# Fitting an antibody to a charged helical surface

How can a binder grip a surface where acids and bases lie side by side with nonpolar groups? A charge that suits one neighbor may repel the next, and covering a polar group costs it its water. This is the problem posed by a mostly helical site on a Nif11 domain-containing protein from Solidesulfovibrio.

The target sequence: MPPHTPAFSPNLQWLPRRRSAMTMDNVRRLYERFETDKELRKKLYMAEGKDAREAALREAGLFFTDAEFDEMIDPLHVKCQTVEEAERFFEFRNWWDMLRRS

The starting antibody Fv: VH: QVQLVQSGAEVKKPGSSVKVSCKASGGTLNRGALSWVRQAPGQGLEWMGWIMPKSEMTNYAQKFQGRVIITADESSNTAYMELNSLKSEDTAVYYCAKKGPLYDSSIGLFIIVGFAIWGQGTMVTVSS VL: DIVLTQTPLSLPVSLGDQASISCRSSQSVVDSDGNTLLHWYLQKPGQSPKLLIYKVSNRLSGVPDRFSGSGSGTDFTLKISRVEAEDLGVYFCSQEDLDLVTTFGAGTKLELK

In silico complex, binder last:
Amino acid sequence: MPPHTPAFSPNLQWLPRRRSAMTMDNVRRLYERFETDKELRKKLYMAEGKDAREAALREAGLFFTDAEFDEMIDPLHVKCQTVEEAERFFEFRNWWDMLRRS
Amino acid sequence: QVQLVQSGAEVKKPGSSVKVSCKASGGTLNRGALSWVRQAPGQGLEWMGWIMPKSEMTNYAQKFQGRVIITADESSNTAYMELNSLKSEDTAVYYCAKKGPLYDSSIGLFIIVGFAIWGQGTMVTVSS
Amino acid sequence: DIVLTQTPLSLPVSLGDQASISCRSSQSVVDSDGNTLLHWYLQKPGQSPKLLIYKVSNRLSGVPDRFSGSGSGTDFTLKISRVEAEDLGVYFCSQEDLDLVTTFGAGTKLELK
Repeated sequence: MPPHTPAFSPNLQWLPRRRSAMTMDNVRRLYERFETDKELRKKLYMAEGKDAREAALREAGLFFTDAEFDEMIDPLHVKCQTVEEAERFFEFRNWWDMLRRS
Repeated sequence: QVQLVQSGAEVKKPGSSVKVSCKASGGTLNRGALSWVRQAPGQGLEWMGWIMPKSEMTNYAQKFQGRVIITADESSNTAYMELNSLKSEDTAVYYCAKKGPLYDSSIGLFIIVGFAIWGQGTMVTVSS
Repeated sequence: DIVLTQTPLSLPVSLGDQASISCRSSQSVVDSDGNTLLHWYLQKPGQSPKLLIYKVSNRLSGVPDRFSGSGSGTDFTLKISRVEAEDLGVYFCSQEDLDLVTTFGAGTKLELK
């Protein structure tokens, strides 16, 4: 039994589900870019509010919704095999949680 | 696993500044948040602020806003806390501290706990 | 702006006694996982604080099972079922908000009568 399924489950066409999977992959891509891309981190940090932050994500080709971020957390978390990987993961999660609350 | 080693004790005059260092070994400082906590003689613990070195975010306790600057140098794996305009009531032991992830085998995940990793403390004495 | 109020501030005991320390928070704050980020530390003279209990009730590995934490909402308790000499020192509770701003209680000194 899957743990928690989002309310949206369109089986009528693959595009909404596949686009959601593509934008969930953008969470993983931001996670990778967080490591090396100081300019992107600064741009997202300096964005004032949710709209500006989402515009910055779109400009970088990395748009995702809050729900998609939440869905990717468990997969990224369970992949941690070392203290260093876990520190990277928690830093990323905390960073984004703080940005999206402001 | 990570160990935090701080710079030595300092004696300062009122009105001056102090900069305490905190060097990490056995891991990188450039992950997660590093906090500074102080303790005046015979007193409790007082959180001063944190830095997240990778994202360059900082957050300071309101009491210290405007007087404290927390920085990190990735190349030396060292964080710094600078406290300006020192007063005698700033006499304290200053600690750096980190939350370390811990593997919890009962749930099969790393978790974040409270401040599990502390430096040895740096005594700063402010006197005329 | 969390404020933690610890009681008592001094707790004289005999070895073998049960000890109970209260920490009351001005705010109830939970993280995204539903956990209250309330922790307990012991500081022995001349040492850095040592984490004992995290997220209300979870003992850190190596902490004896005579230590237990409990509570919910804004009221939290640390209990020591049978005090030993190595347990003497000052106990602090702490709580973090969602921006990882940390507050410490004033401390409870566990000392021999």

Residues are numbered sequentially along each chain, and antibody residues carry a heavy-chain or light-chain label. Structures and binding changes alike come from a computer model, not from measurement. Each mutant is built on and compared with the reference, the best design so far.

## 1. Heavy-chain positions 31, 109 and 110

What follows from heavy-chain Arg31→Lys, Leu109→Asn and Phe110→Ser? The calculation strongly disfavors this mutant and cannot place it reliably on the target.

In the reference, heavy-chain Arg31 pairs with target Glu35, while heavy-chain Leu109 and Phe110 cover a patch between target His77 and Ala86. Smaller polar groups probably cover it poorly, though no single replacement can be blamed.

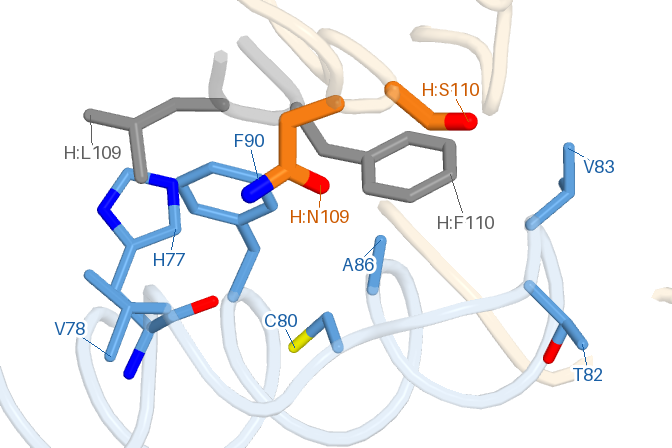
Heavy-chain Phe110→Ser and Leu109→Asn, overlaid on the earlier pose near target His77, Val78 and Val83, with old side chains gray, new ones orange and target residues blue. Here and below, any dashes link polar atoms that lie close in one sampled model; a bond that most other predictions lack is treated as absent in the text.

## 2. Light-chain position 32

Does the ring introduced by light-chain Ser32→Tyr matter? Predicted binding is essentially unchanged, so serine stays.

Serine has no lasting partner, whereas tyrosine reaches target Asp97. Touching this charged residue apparently adds little.

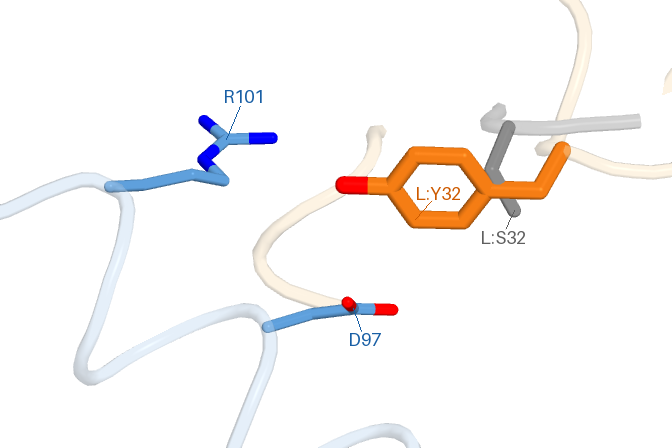
Light-chain Ser32→Tyr with target Asp97 and Arg101.

## 3. Heavy-chain positions 31, 55 and 56

How does the site receive heavy-chain Arg31→Tyr, Ser55→Asp and Glu56→Asp? The combination is disfavored.

Tyrosine exchanges a salt bridge to target Glu35 for a hydrogen bond, and the shortened acid at 56 loses target Lys38. Heavy-chain Asp55 pairs with target Arg41, but gives up serine's contact with target Phe34 and Trp95 and sits near the acidic Glu91. That repulsion may offset the new pairing.

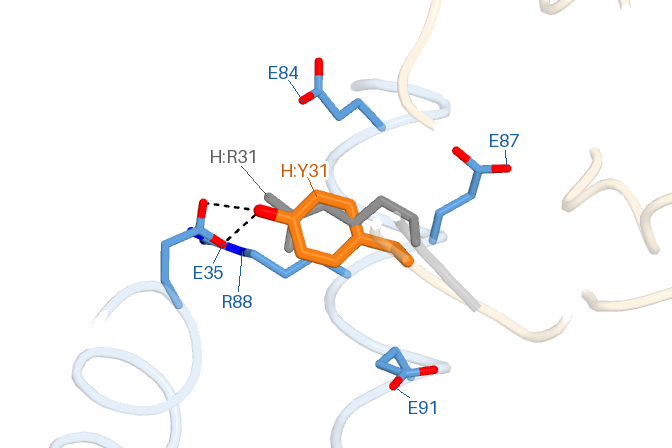
Heavy-chain Arg31→Tyr with target Glu35, Glu87, Arg88 and Glu91.

## 4. Heavy-chain 54 and 110, light-chain 32

What about heavy-chain Lys54→Arg and Phe110→Ser with light-chain Ser32→Pro? This mutant is heavily disfavored, and no dependable bound arrangement emerges.

Arginine retains a positive charge at a position near target Arg41, and proline constrains its loop. Suspicion falls most on serine at 110, shared with the first mutant, although it is never tested alone.

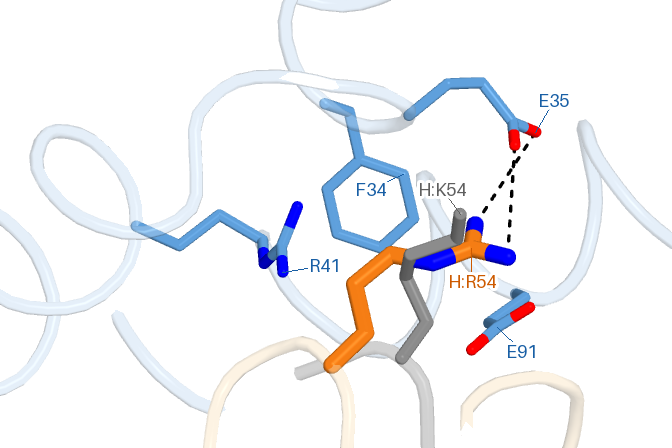
Heavy-chain Lys54→Arg with target Phe34, Glu35, Arg41 and Glu91.

## 5. Heavy-chain 55 and 111, light-chain 98

Now take heavy-chain Ser55→Gly and Ile111→Lys with light-chain Leu98→Asn: which way does the prediction move? It hardly moves, and the reference stands.

Glycine only grazes target Phe34 and Trp95, and position 111 just brushes target Phe90 with either side chain. Light-chain 98 bonds to target Arg101 through its backbone, which asparagine preserves. The salt bridge from heavy-chain Glu56 to target Lys38 disappears, suggesting that it is dispensable.

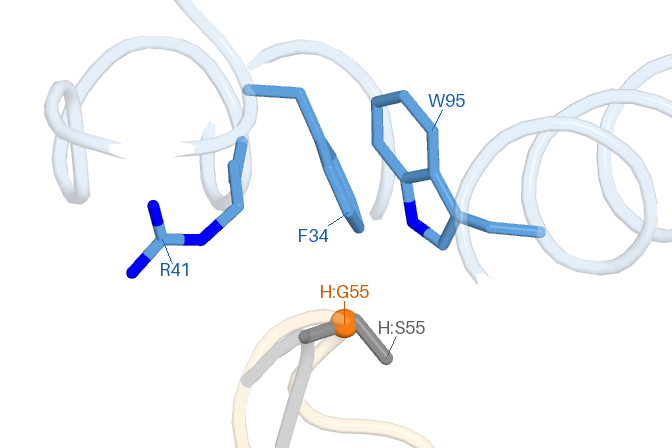
Heavy-chain Ser55→Gly with target Phe34, Arg41 and Trp95.

## 6. Heavy-chain 54 and 55, light-chain 32

What happens with heavy-chain Lys54→Leu and Ser55→Gln alongside light-chain Ser32→Tyr? The calculation favors this mutant, which becomes the reference.

Leucine lies against target Phe34, Glu35, Arg41 and Glu91 and keeps the backbone bond to Arg41, without lysine's repelling charge. Glutamine rests on target Trp95 and hydrogen-bonds to Glu91, as a neutral amide readily can. Tyrosine again meets target Asp97. Since it did little alone, the heavy-chain pair is the likelier source of the gain.

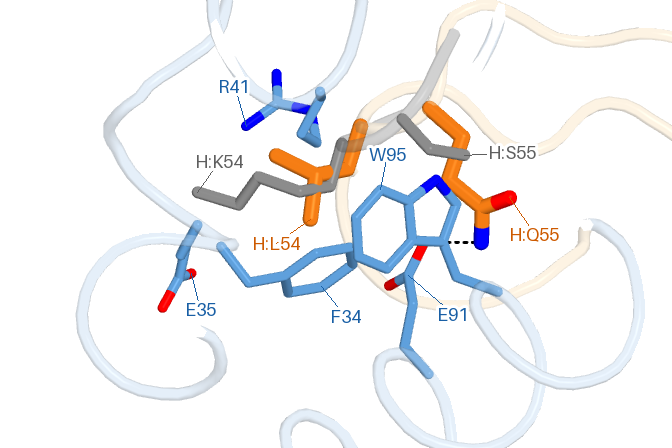
Heavy-chain Lys54→Leu and Ser55→Gln with target Phe34, Arg41, Glu91 and Trp95.

## 7. Heavy-chain position 110

What does heavy-chain Phe110→Pro do by itself? It is disfavored.

The backbone hydrogen bond to target His77 survives, as does contact with Val83 and Ala86. But proline's small ring leaves the target loop of Cys80, Gln81 and Thr82 uncovered. This single replacement suggests that the broad aromatic side chain contributes beyond anything its backbone supplies.

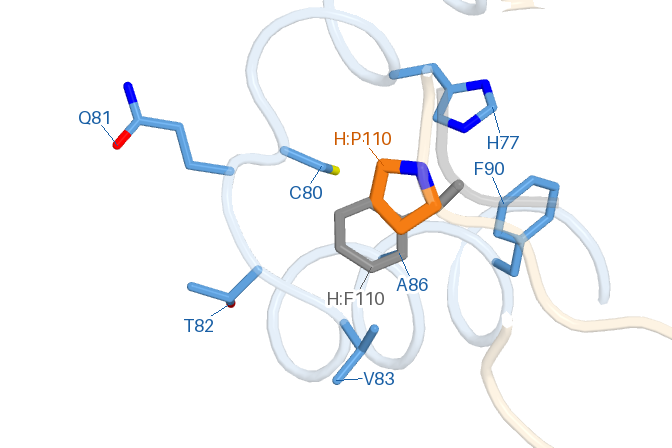
Heavy-chain Phe110→Pro with target His77, Cys80, Gln81, Thr82, Val83 and Ala86.

## 8. Heavy-chain 109 and 111, light-chain 32

How do heavy-chain Leu109→Glu and Ile111→Asp fare with light-chain Tyr32→Trp? Together they are disfavored by the calculation.

Tryptophan adds a hydrogen bond to target Asp97 and extends to Arg100 and Arg101, while position 111 remains marginal. Glutamate hydrogen-bonds to target His77 but loses leucine's contact with Val78. Trading nonpolar contact for charge may be the cost, though the replacements are not separated.

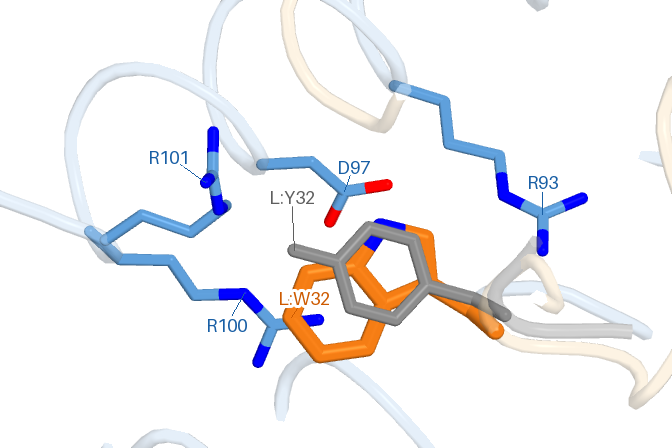
Light-chain Tyr32→Trp with target Asp97, Arg100 and Arg101.

## 9. Heavy-chain 101 and 110, light-chain 33

Where do heavy-chain Pro101→Val and Phe110→Arg, plus light-chain Asp33→Ile, leave the design? The mutant is disfavored relative to the reference.

Valine gains target Val83 but loses Ala86 and Phe90. Arginine hydrogen-bonds to the backbone of target Cys80 and Gln81, yet lacks phenylalanine's contact with Val83. Isoleucine abandons the salt bridge to target Arg93. This mutant alone cannot tell us which loss matters.

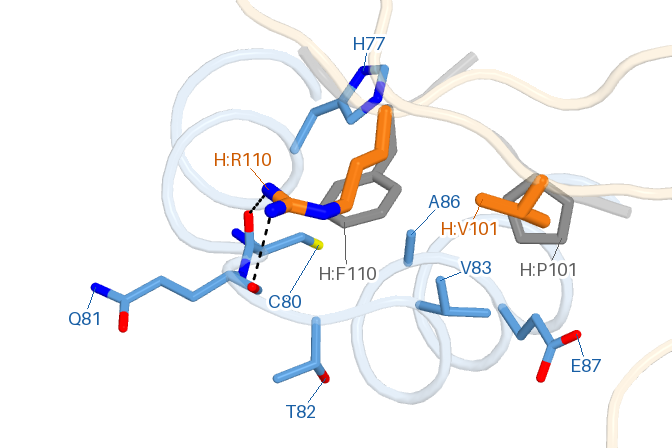
Heavy-chain Phe110→Arg and Pro101→Val with target Cys80, Gln81, Val83, Ala86 and Glu87.

## 10. Light-chain position 33

What is the effect of light-chain Asp33→Gly alone? The calculation is indifferent, and aspartate is kept.

The salt bridge to target Arg93 vanishes, while light-chain Tyr32 picks up target Arg100. The ion pair seems to be worth little, perhaps because water satisfies both charges about as well.

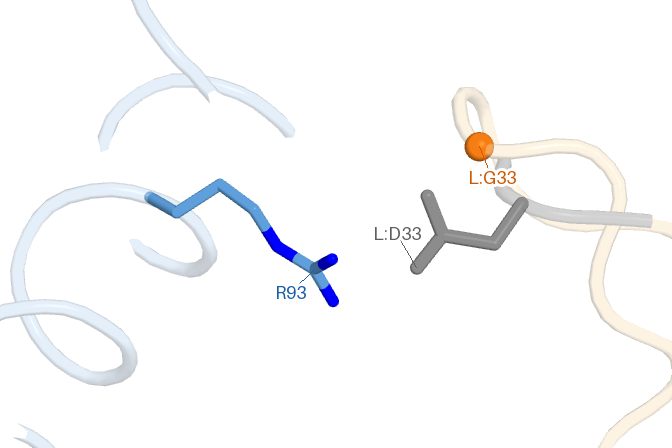
Light-chain Asp33→Gly with target Arg93.

## 11. Heavy-chain position 101

And heavy-chain Pro101→Val on its own? It is favored, giving a new reference.

Proline contacts target Ala86, Glu87 and Phe90; valine exchanges Ala86 for Val83. Its branched hydrocarbon may fit this partly nonpolar helix face better, or the loop may benefit from a freer backbone. With the tenth mutant, this points to arginine at 110 as the likely liability in the ninth.

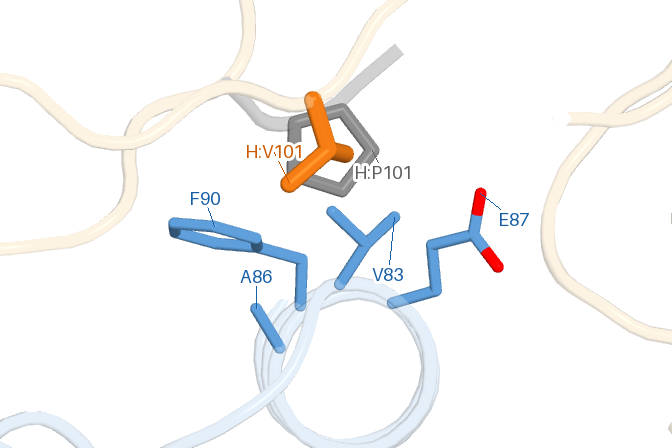
Heavy-chain Pro101→Val with target Val83, Ala86, Glu87 and Phe90.

## 12. Heavy-chain positions 54, 101 and 112

What comes of heavy-chain Leu54→Lys, Val101→Arg and Ile112→Val? The calculation disfavors the set.

Lysine forms a salt bridge with target Glu35, but heavy-chain Gln55 loses its hydrogen bond to target Glu91. Arginine at 101 gives up target Val83, and valine at 112 keeps target Phe90. Both new charges displace nonpolar groups found in favored mutants, which plausibly outweighs the added ion pair.

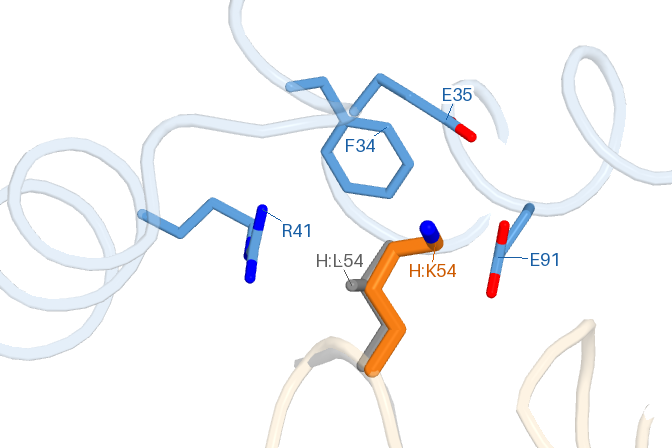
Heavy-chain Leu54→Lys with target Phe34, Glu35, Arg41 and Glu91.

## 13. Heavy-chain 54 and 109, light-chain 100

How does the model respond to heavy-chain Leu54→Pro and Leu109→Tyr with light-chain Leu100→Thr? They are disfavored by a wide margin.

Tyrosine preserves contact with target His77 and Val78. Proline keeps only the backbone bond to target Arg41, losing leucine's contacts, including Phe34. Threonine scarcely reaches target Met98, which heavy-chain Met52 also releases, although heavy-chain Met57 gains it. Poorer nonpolar packing in both regions is a reasonable explanation.

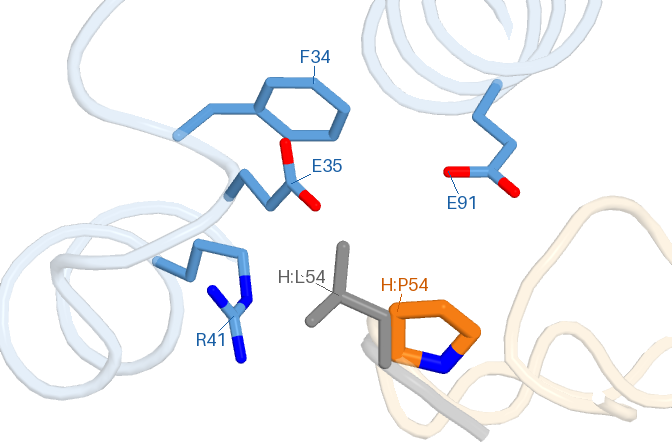
Heavy-chain Leu54→Pro with target Phe34, Glu35, Arg41 and Glu91.

## 14. Heavy-chain 111 and 112, light-chain 56

What should we expect of heavy-chain Ile111→Val and Ile112→Glu with light-chain Val56→Ala? This mutant is favored and takes over as the reference.

Glutamate retains isoleucine's contact with target Phe90 and adds a hydrogen bond to Asn94. Its methylene groups can lie against a ring while its tip accepts a bond from an amide. Position 111 stays peripheral and light-chain 56 has no steady partner, so glutamate is the likeliest contributor, though it is not isolated.

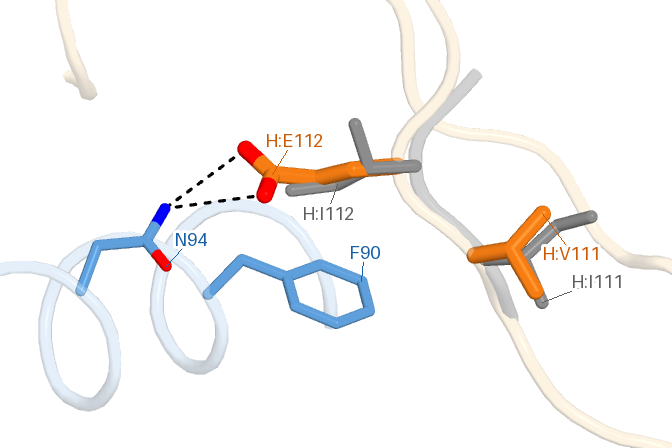
Heavy-chain Ile112→Glu and Ile111→Val with target Phe90 and Asn94.

## 15. Heavy-chain 30 and 31, light-chain 32

Do heavy-chain Asn30→His and Arg31→Tyr with light-chain Tyr32→Lys shift the balance? The calculation sees little difference, so none is carried forward.

Histidine, replacing a nearly idle asparagine, hydrogen-bonds to target Glu35. So does the new tyrosine, which trades arginine's salt bridges to target Glu35 and Glu91 for broader contact. Lysine loses the old ring's contacts with target Asp70, Arg93 and Asp97 and approaches the like-charged Arg100. Gains and losses may cancel, or each may be small.

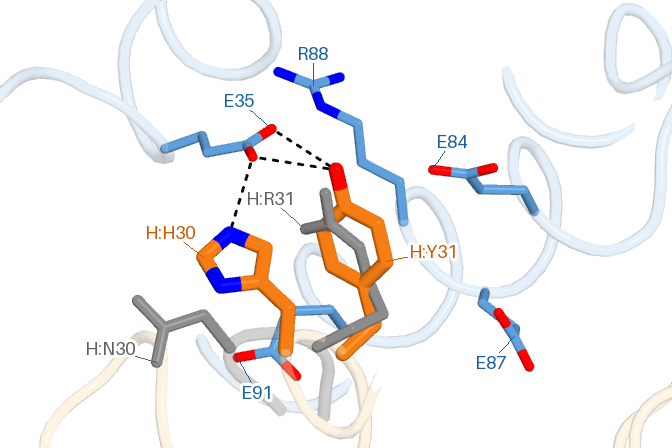
Heavy-chain Arg31→Tyr and Asn30→His with target Glu35, Glu87, Arg88 and Glu91.

## What the predictions favor

The best design is the fourteenth mutant, strongly favored over the start and modelled with a confident interface. It carries heavy-chain Lys54→Leu, Ser55→Gln, Pro101→Val, Ile111→Val and Ile112→Glu, with light-chain Ser32→Tyr and Val56→Ala.

Its sequence: VH: QVQLVQSGAEVKKPGSSVKVSCKASGGTLNRGALSWVRQAPGQGLEWMGWIMPLQEMTNYAQKFQGRVIITADESSNTAYMELNSLKSEDTAVYYCAKKGVLYDSSIGLFVEVGFAIWGQGTMVTVSS VL: DIVLTQTPLSLPVSLGDQASISCRSSQSVVDYDGNTLLHWYLQKPGQSPKLLIYKASNRLSGVPDRFSGSGSGTDFTLKISRVEAEDLGVYFCSQEDLDLVTTFGAGTKLELK

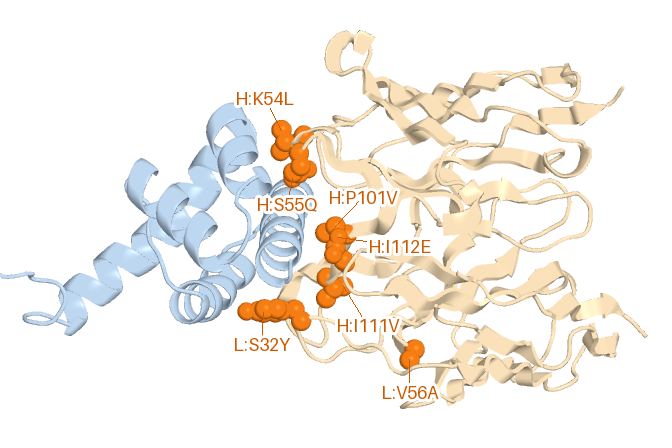
The final complex, with the target pale blue, the binder pale orange and side chains that differ from the start as orange spheres.

So what does this target want? The clearest computed preferences are heavy-chain Phe110 spanning target Cys80 to Ala86 and heavy-chain Val101 against target Val83 and Phe90. Evidence from combined replacements supports leucine at heavy-chain 54 by target Phe34, at heavy-chain 109 by target Val78, and at light-chain 100 by target Met98. It also supports polar groups that both pack and hydrogen-bond: heavy-chain Gln55 at target Trp95 and Glu91, and heavy-chain Glu112 at target Phe90 and Asn94.

Heavy-chain 111 and light-chain 32 and 33 appear more forgiving. The predictions discourage shrinking the nonpolar anchors, trading them for charges to gain a polar bond, or placing an acid at heavy-chain 55 beside target Glu91.